# Substitutions in a minibinder against a bacterial DUF1311 domain-containing protein

The starting design was a helical minibinder of 78 residues, which lay with its first and third helices against a largely helical face of a bacterial DUF1311 domain-containing protein.

Starting design: DEEEEKEEKKFEALQIRLQIFNEILREPAGAELSPREIRRLARRFTEKFRRIAKERGLGEKFAEKSVPFIQQLIKALA

Target: MISRVIFGLAAGLLVFSNVNARAADDVGVPECDRFITSYETCVTTRAPAAQRPVLTQQIAQMRSQWKALAANPQTRAQLQQACTMQAEQMKQAMAPMGCTF

Structure prediction before any mutation:
């Protein structure tokens, strides 16, 4: 009886899509994910239209790089500290533009 | 507009700060950076940041405000 395999394939496709989307969005370090979410929201709502493509590309590159750092236990703690420091700096820089952190 | 140009400069400044931040993160320090190596990296990235800020017309005051953060970040990653 193969009906469980068919259901498993359909569930696997949904899981693959969810895993793929979440892996692309999340770094896995809360301080970093909070920063990226706040910065991305600020870019999409406040940045001049001409700058949005470059800034969005930068965000995508940061996610990829930071995910690799988060996956390595030796660099994860350093990344967490770095994201905490960057978020504090960016909070002060973004507030005058109406962006919240 | 002049207001949009002002916001454009702020976002450009953020972009450059994040560029340097990400470049510093790519310097794999391992566990063995000496104080001398930390100072050398801090000088290198500070000089790079000042050069980029000058090329983009962001002013020396902006560059000076960012230097302590660059130094602190490199120390934290060492």
């Amino acid at each position: 009886m193969i009906s469980r395999v068919i259901f498993g394939l359909a569930a696997g496709l949904l899981v693959f899509s969810n895993v793929n989307a979440r892996a692309a969005d999340d770094v896995g370090v809360p301080e970093c994910d909070r920063f990226i979410t706040s910065y991305e929201t600020c870019v999409t709502t406040r940045a001049p239209a001409a700058q949005r493509p470059v800034l969005t590309q930068q965000i995508a590159q940061m996610r990829s790089q930071w995910k690799a750092l988060a996956a390595n236990p030796q660099t994860r703690a350093q990344l967490q500290q770095a994201c905490t420091m960057q978020a504090e700096q960016m909070k002060q820089a973004m507030a005058p533009m109406g962006c919240t952190f | 507009d002049e207001e949009e140009e002002k916001e454009e400069k702020k976002f450009e400044a953020l972009q450059i700060r994040l560029q340097i931040f990400n470049e510093i993160l790519r310097e794999p320090a391992g566990a063995e950076l000496s104080p001398r190596e930390i100072r050398r990296l801090a000088r290198r990235f500070t000089e790079k940041f000042r050069r980029i800020a000058k090329e983009r017309g962001l002013g020396e005051k902006f560059a000076e405000k960012s230097v302590p953060f660059i130094q602190q970040l490199i120390k934290a990653l060492a």

Along binder helix 1, Phe11 sat among target Cys42, Val43, Arg46, Ala47, Pro48, Leu55 and Met97. Binder Leu14 and Leu18 both met target Tyr39, while binder Phe21, Asn22 and Leu25 gathered around target Trp66. From helix 3, Phe69, Leu73 and Leu77 lay along the target from Gln78 to Gln89.

All structures were predicted, and each substitution's effect was judged from a computed interface score rather than measured. Each mutant was built on and compared with the template, the best design up to that point.

## Gly30→Arg

Gly30→Arg was computed to be neutral. This binder loop position only grazed target Gln78 with either residue, so the long, charged side chain found no new partner. The starting design remained the template.

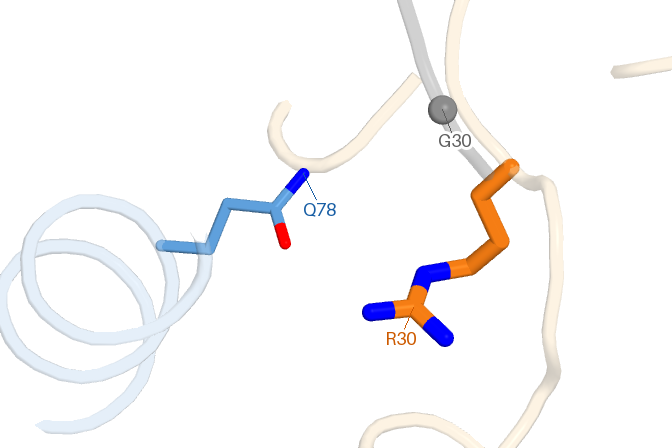
Gly30→Arg near target Gln78, with the old residue in gray, the new in orange and target residues in blue. The close-ups each come from a single predicted structure, whose polar contacts are dashed; a bond that most other predictions lack is treated as absent in the text.

## Arg17→Thr/Leu25→Tyr/Arg26→Leu

The helix 1 mutant Arg17→Thr/Leu25→Tyr/Arg26→Leu was far inferior by the score and could not be placed reliably on the target. In the template, Leu25 had rested on target Trp66 and Leu69, Arg26 had met target Gln65, and Arg17 had been peripheral. Tyrosine may have been too bulky for the leucine's site, but no substitution could be singled out.

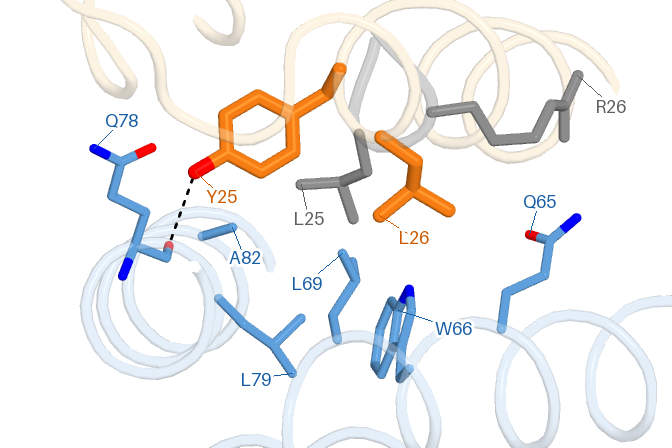
Leu25→Tyr/Arg26→Leu with target Gln65, Trp66 and Leu69.

## Gln72→Lys

Gln72→Lys left the score essentially unchanged and was not kept. The helix 3 lysine lay against target Met85, which glutamine had only brushed, but the added packing brought no evident benefit.

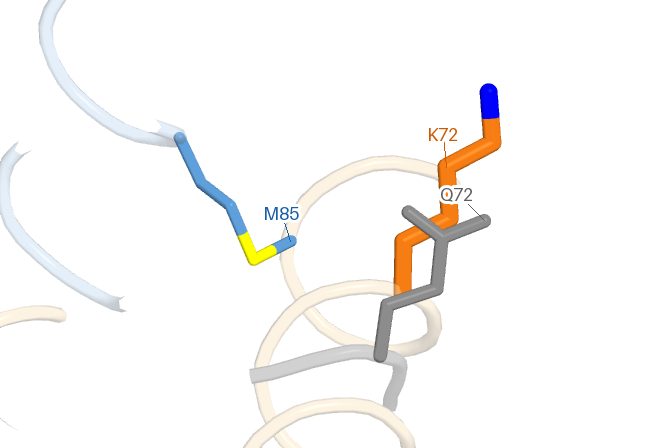
Gln72→Lys beside target Met85.

## Phe11→Trp/Arg26→Leu/Ala76→Lys

Phe11→Trp/Arg26→Leu/Ala76→Lys came out level with the template, which was retained. Tryptophan kept the phenylalanine's partners, Leu26 added target Leu69, and Lys76 settled against target Gln81 and Met85. Meanwhile binder Leu14 lost target Tyr39, and binder Leu25 exchanged target Leu69 for Ala82, so gains and losses may have cancelled.

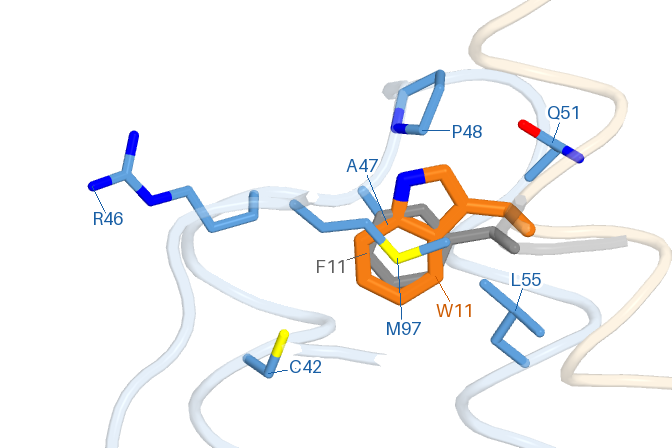
Phe11→Trp among target Cys42, Arg46, Pro48, Leu55 and Met97.

## Leu25→His

Leu25→His was computed to be unfavorable and was dropped. Histidine still touched target Leu69 but lost Trp66, and binder Leu77 no longer packed against target Gln78. A polar imidazole probably covered this hydrophobic patch less well than leucine had.

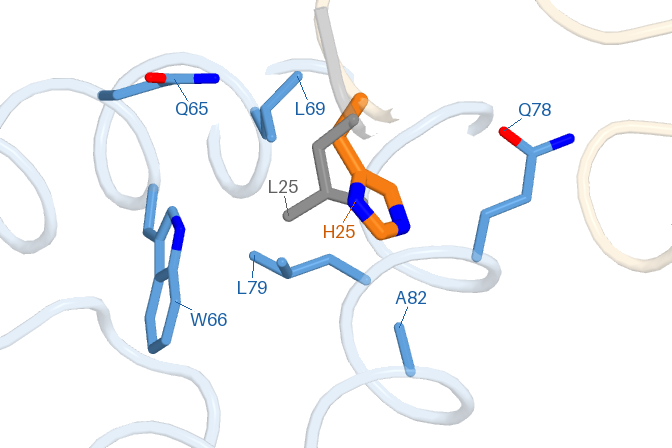
Leu25→His near target Trp66, Leu69 and Leu79.

## Arg26→Lys

Arg26→Lys made no appreciable difference to the score, and arginine stayed. Both long, positively charged side chains lay against target Gln65.

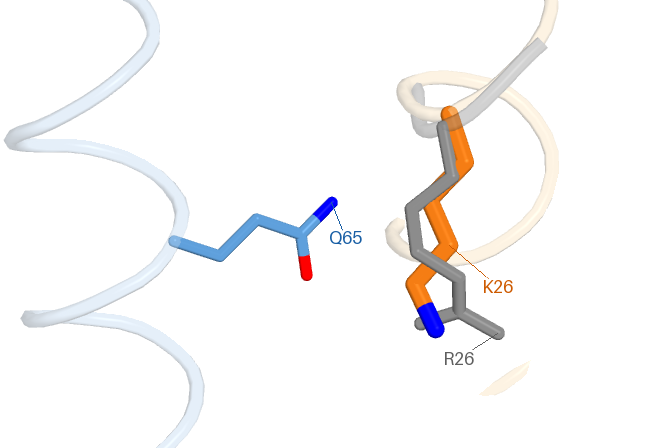
Arg26→Lys beside target Gln65.

## Glu4→Trp/Glu8→Gln/Glu12→Leu

Glu4→Trp/Glu8→Gln/Glu12→Leu was neutral by the score and was not adopted. Trp4 leaned on target Pro48, Gln8 preserved the packing and backbone hydrogen bond with target Gln51, and Leu12 scarcely reached that glutamine. These negative charges early in helix 1 appeared dispensable.

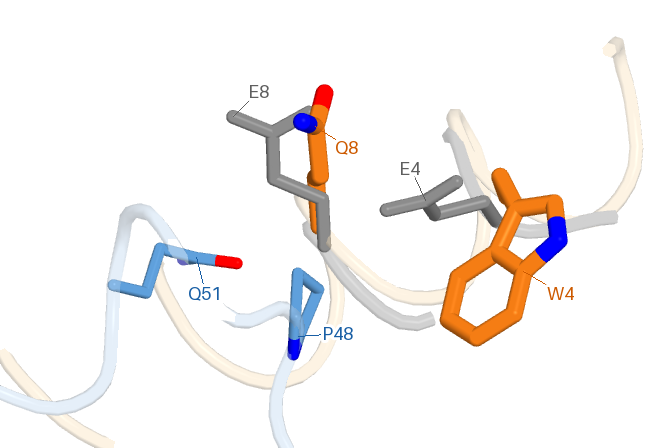
Glu4→Trp/Glu8→Gln with target Pro48 and Gln51.

## Arg17→His/Phe21→Leu/Phe69→Gly

Arg17→His/Phe21→Leu/Phe69→Gly was computed to be strongly unfavorable, and no dependable binding arrangement emerged. Phe21 had contacted target Trp66, Ala82 and Gln86, and Phe69 had covered target Met85, Gln86 and Gln89. Glycine removed the latter side chain and tends to destabilize helices, making it a plausible cause, though it was not tested alone.

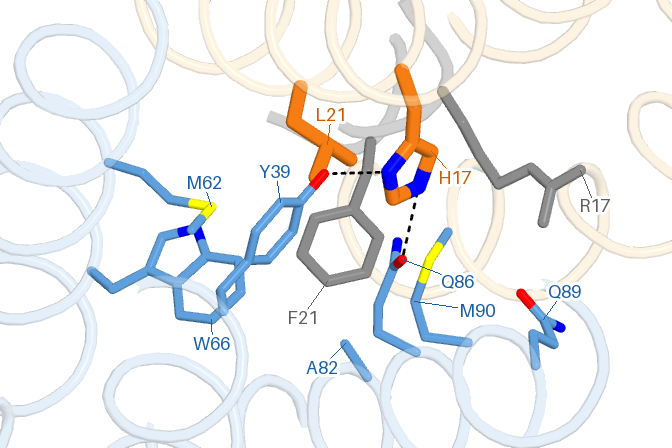
Arg17→His/Phe21→Leu near target Trp66, Ala82, Gln86 and Gln89.

## Leu14→Ile/Ala29→Leu

Leu14→Ile/Ala29→Leu was superior by the score and became the template. In helix 1, Ile14 kept target Tyr39 and Met90 and traded Met97 for Met94. In the loop, Leu29 just reached target Gln78, where alanine had made no lasting contact, and binder Leu77 gained target Ala82. Isoleucine's branching may have suited the methionine-rich surface, but either substitution could have been responsible.

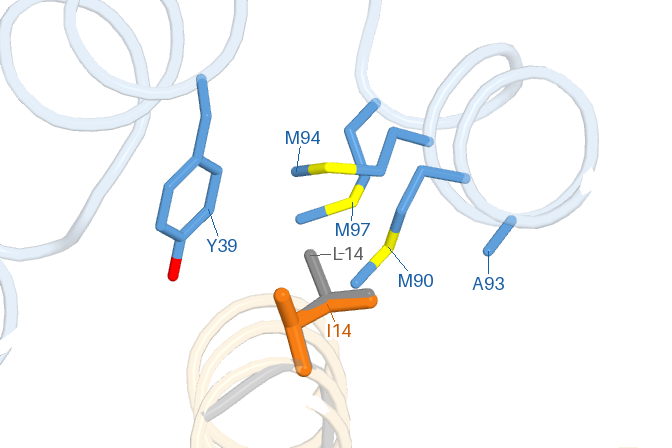
Leu14→Ile among target Tyr39, Met90, Met94 and Met97.

## Lys10→Phe

Lys10→Phe was computed to be favorable and joined Ile14 and Leu29 in the template. Lysine had packed only against target Met97, whereas phenylalanine spread over Ala93, Met94 and Met97. The aromatic ring presumably buried more of this nonpolar patch than a flexible, charged side chain could.

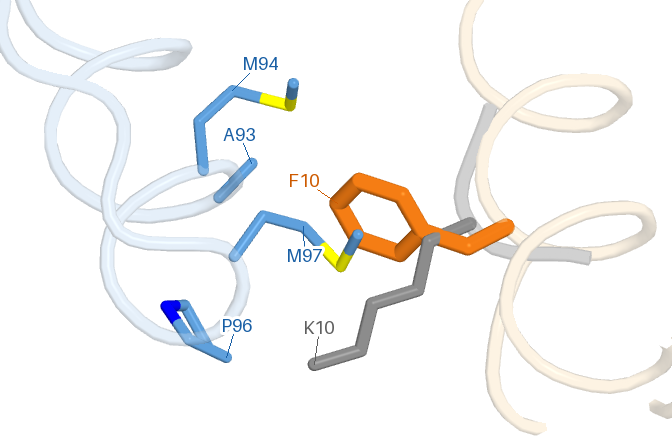
Lys10→Phe beside target Ala93, Met94 and Met97.

## Ser66→Thr

With Ser66→Thr the score held steady, and the template stood. Neither residue at this helix 3 position made persistent contact with the target.

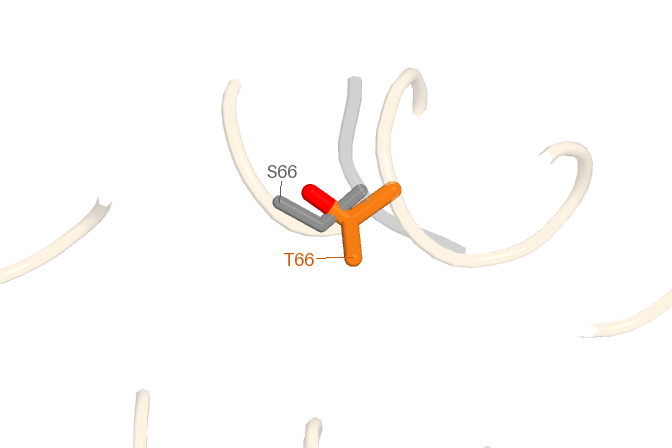
Ser66→Thr, with no target residue close enough to draw.

## Phe10→Ala/Phe11→Trp

Phe10→Ala/Phe11→Trp was computed to be neutral and was not carried forward. Alanine gave up nearly all the packing at position 10, while Trp11 added target Val43 and binder Ile14 picked up target Met97. These gains may have compensated for the missing ring.

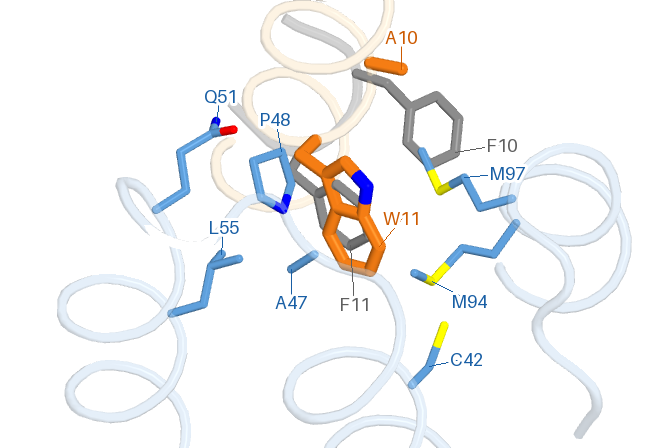
Phe10→Ala/Phe11→Trp with target Cys42, Leu55, Met94 and Met97.

## Asn22→Ser

Asn22→Ser scored on a par with the template, which kept asparagine. Serine lost the packing on target Met62 and the backbone hydrogen bond with Gln65, but still hydrogen-bonded to Trp66. A small polar side chain seemed sufficient here.

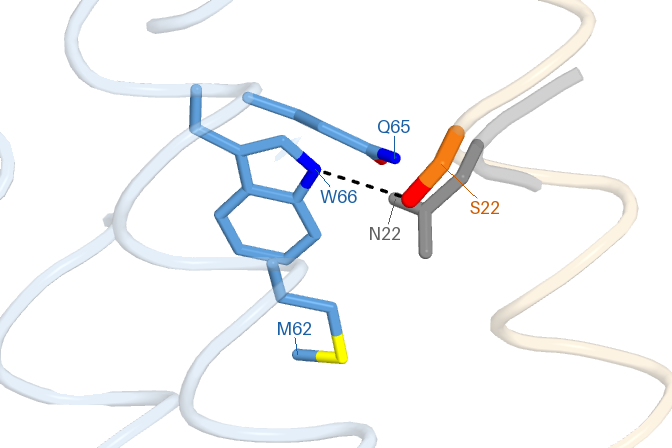
Asn22→Ser near target Met62, Gln65 and Trp66.

## Phe11→Trp

On its own, Phe11→Trp was neutral by the score and was not kept. The larger indole added target Tyr39 and Val43, but binder Glu7 lost target Met97 and binder Phe10 lost target Ala93. The pocket apparently accepted either ring.

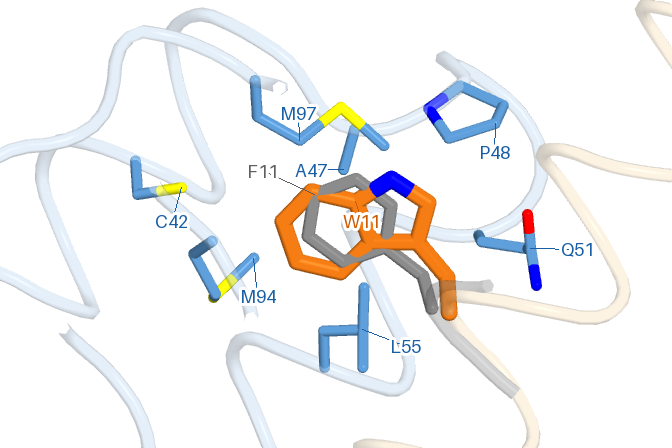
Phe11→Trp amid target Cys42, Pro48, Leu55 and Met94.

## Leu18→Ile

Leu18→Ile was computed to have little effect, so leucine remained. Midway along helix 1, isoleucine held target Tyr39 and Met90 and gained Gln58, but lost Phe35, Met62 and Gln86. The contacts did not explain why those losses were tolerated.

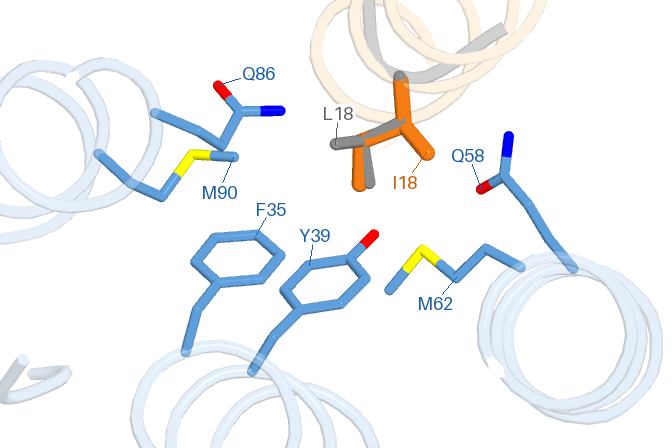
Leu18→Ile among target Phe35, Tyr39, Gln58, Met62 and Met90.

## Leu18→Thr/Phe21→Leu

Leu18→Thr/Phe21→Leu roughly matched the template by the score and did not replace it. Thr18 exchanged largely hydrophobic packing for contact with target Gln58 and a hydrogen bond to Gln86, and Leu21 retained only target Gln86. The new bond, with binder Leu25 reaching target Leu79 and Ala82, may have offset the smaller side chains. Leucine at position 21 was thus tolerable in this setting.

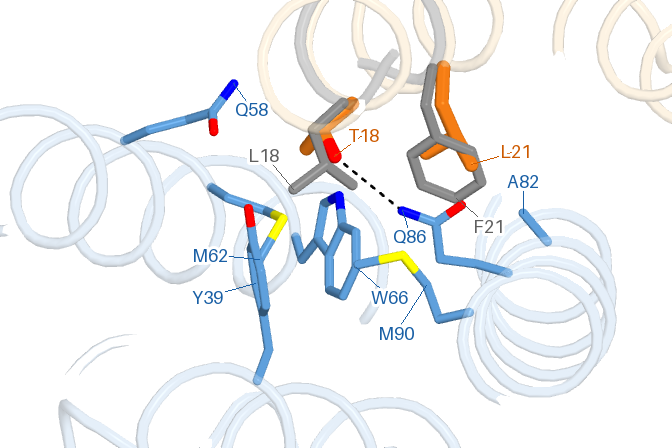
Leu18→Thr/Phe21→Leu with target Gln58, Met62, Trp66 and Gln86.

## Glu4→Tyr/Arg17→Leu/Leu25→Val

Glu4→Tyr/Arg17→Leu/Leu25→Val was inferior by the score and was discarded. Tyr4 had no stable partner, and Leu17 only skimmed the target. The shorter Val25 touched target Leu69 and Leu79 but lost Trp66, and hydrogen bonds from binder Asn22 and Arg26 to target Gln65 disappeared. Losing Trp66 echoed the histidine mutant and pointed toward position 25, although valine was not tested separately.

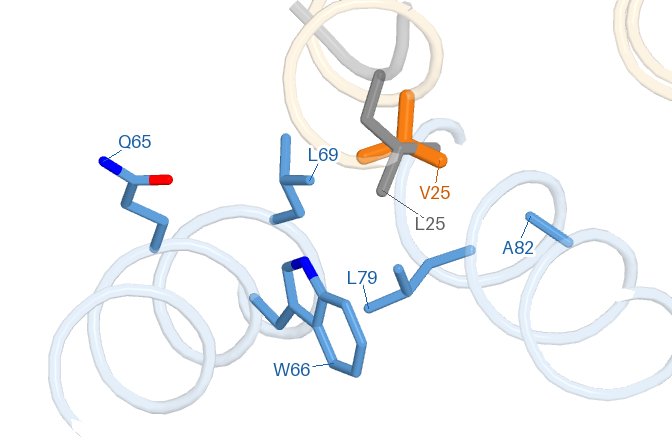
Leu25→Val near target Trp66, Leu69 and Leu79.

## Phe11→Trp/Asn22→Ser/Pro28→Val

Phe11→Trp/Asn22→Ser/Pro28→Val was computed to be favorable, and all three substitutions were kept. Trp11 again added target Tyr39 and Val43, and Ser22 held the hydrogen bond to target Trp66. Val28, at the end of helix 1, merely brushed target Gln78, but neighboring Leu29 now nestled against target Leu69, Thr75 and Gln78. Since the first two substitutions had each been neutral alone, removing proline may have helped by letting the loop settle. A joint effect remained equally possible.

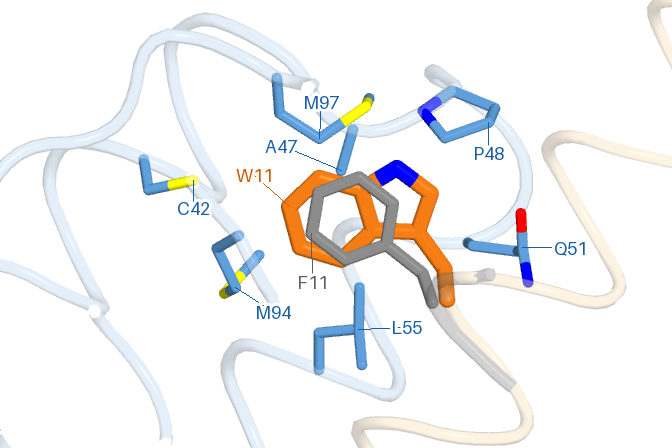
Phe11→Trp with target Cys42, Pro48, Leu55, Met94 and Met97.

## Lys10→Phe/Phe11→Trp/Leu14→Ile/Asn22→Ser/Pro28→Val/Ala29→Leu

These accumulated substitutions made up the best design, which was far superior to the start by the score and had a confidently predicted interface.

Final design: DEEEEKEEKFWEAIQIRLQIFSEILREVLGAELSPREIRRLARRFTEKFRRIAKERGLGEKFAEKSVPFIQQLIKALA

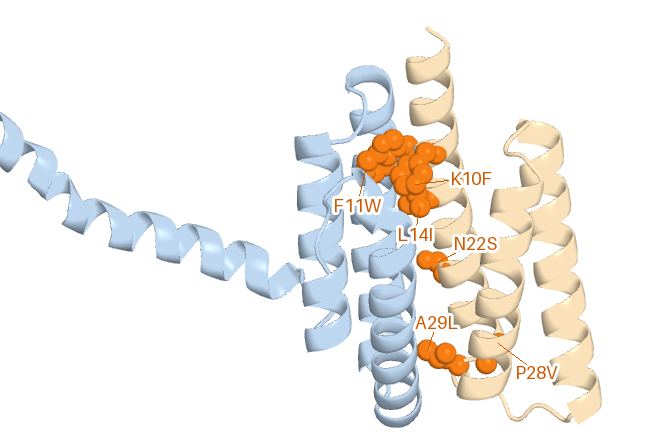
The final complex, with the target in pale blue, the binder in pale orange and substituted side chains as orange spheres.

The predictions favored a hydrophobic stripe running along binder helix 1 and into the following loop. At one end, either phenylalanine or tryptophan at position 11 filled the pocket around target Cys42 and Leu55, with an aliphatic residue at 14 against target Tyr39 and Met90. Phenylalanine at 10, over target Met94 and Met97, was the only substitution favorable by itself. The middle was more forgiving: Leu18 and Phe21 packed broadly but could be made smaller, and position 22 accepted asparagine or serine as a hydrogen-bond partner for target Trp66.

At the far end, the predictions favored leucine at 25 against target Trp66 and Leu69, with Val28 and Leu29 supported only in combination with other substitutions. Phe69, Leu73 and Leu77 supplied a second hydrophobic row from helix 3. Changes at peripheral positions generally offered little. The predictions argued against histidine at 25 and, less certainly because other substitutions accompanied them, against tyrosine or valine there, glycine at 69, and replacing Arg17.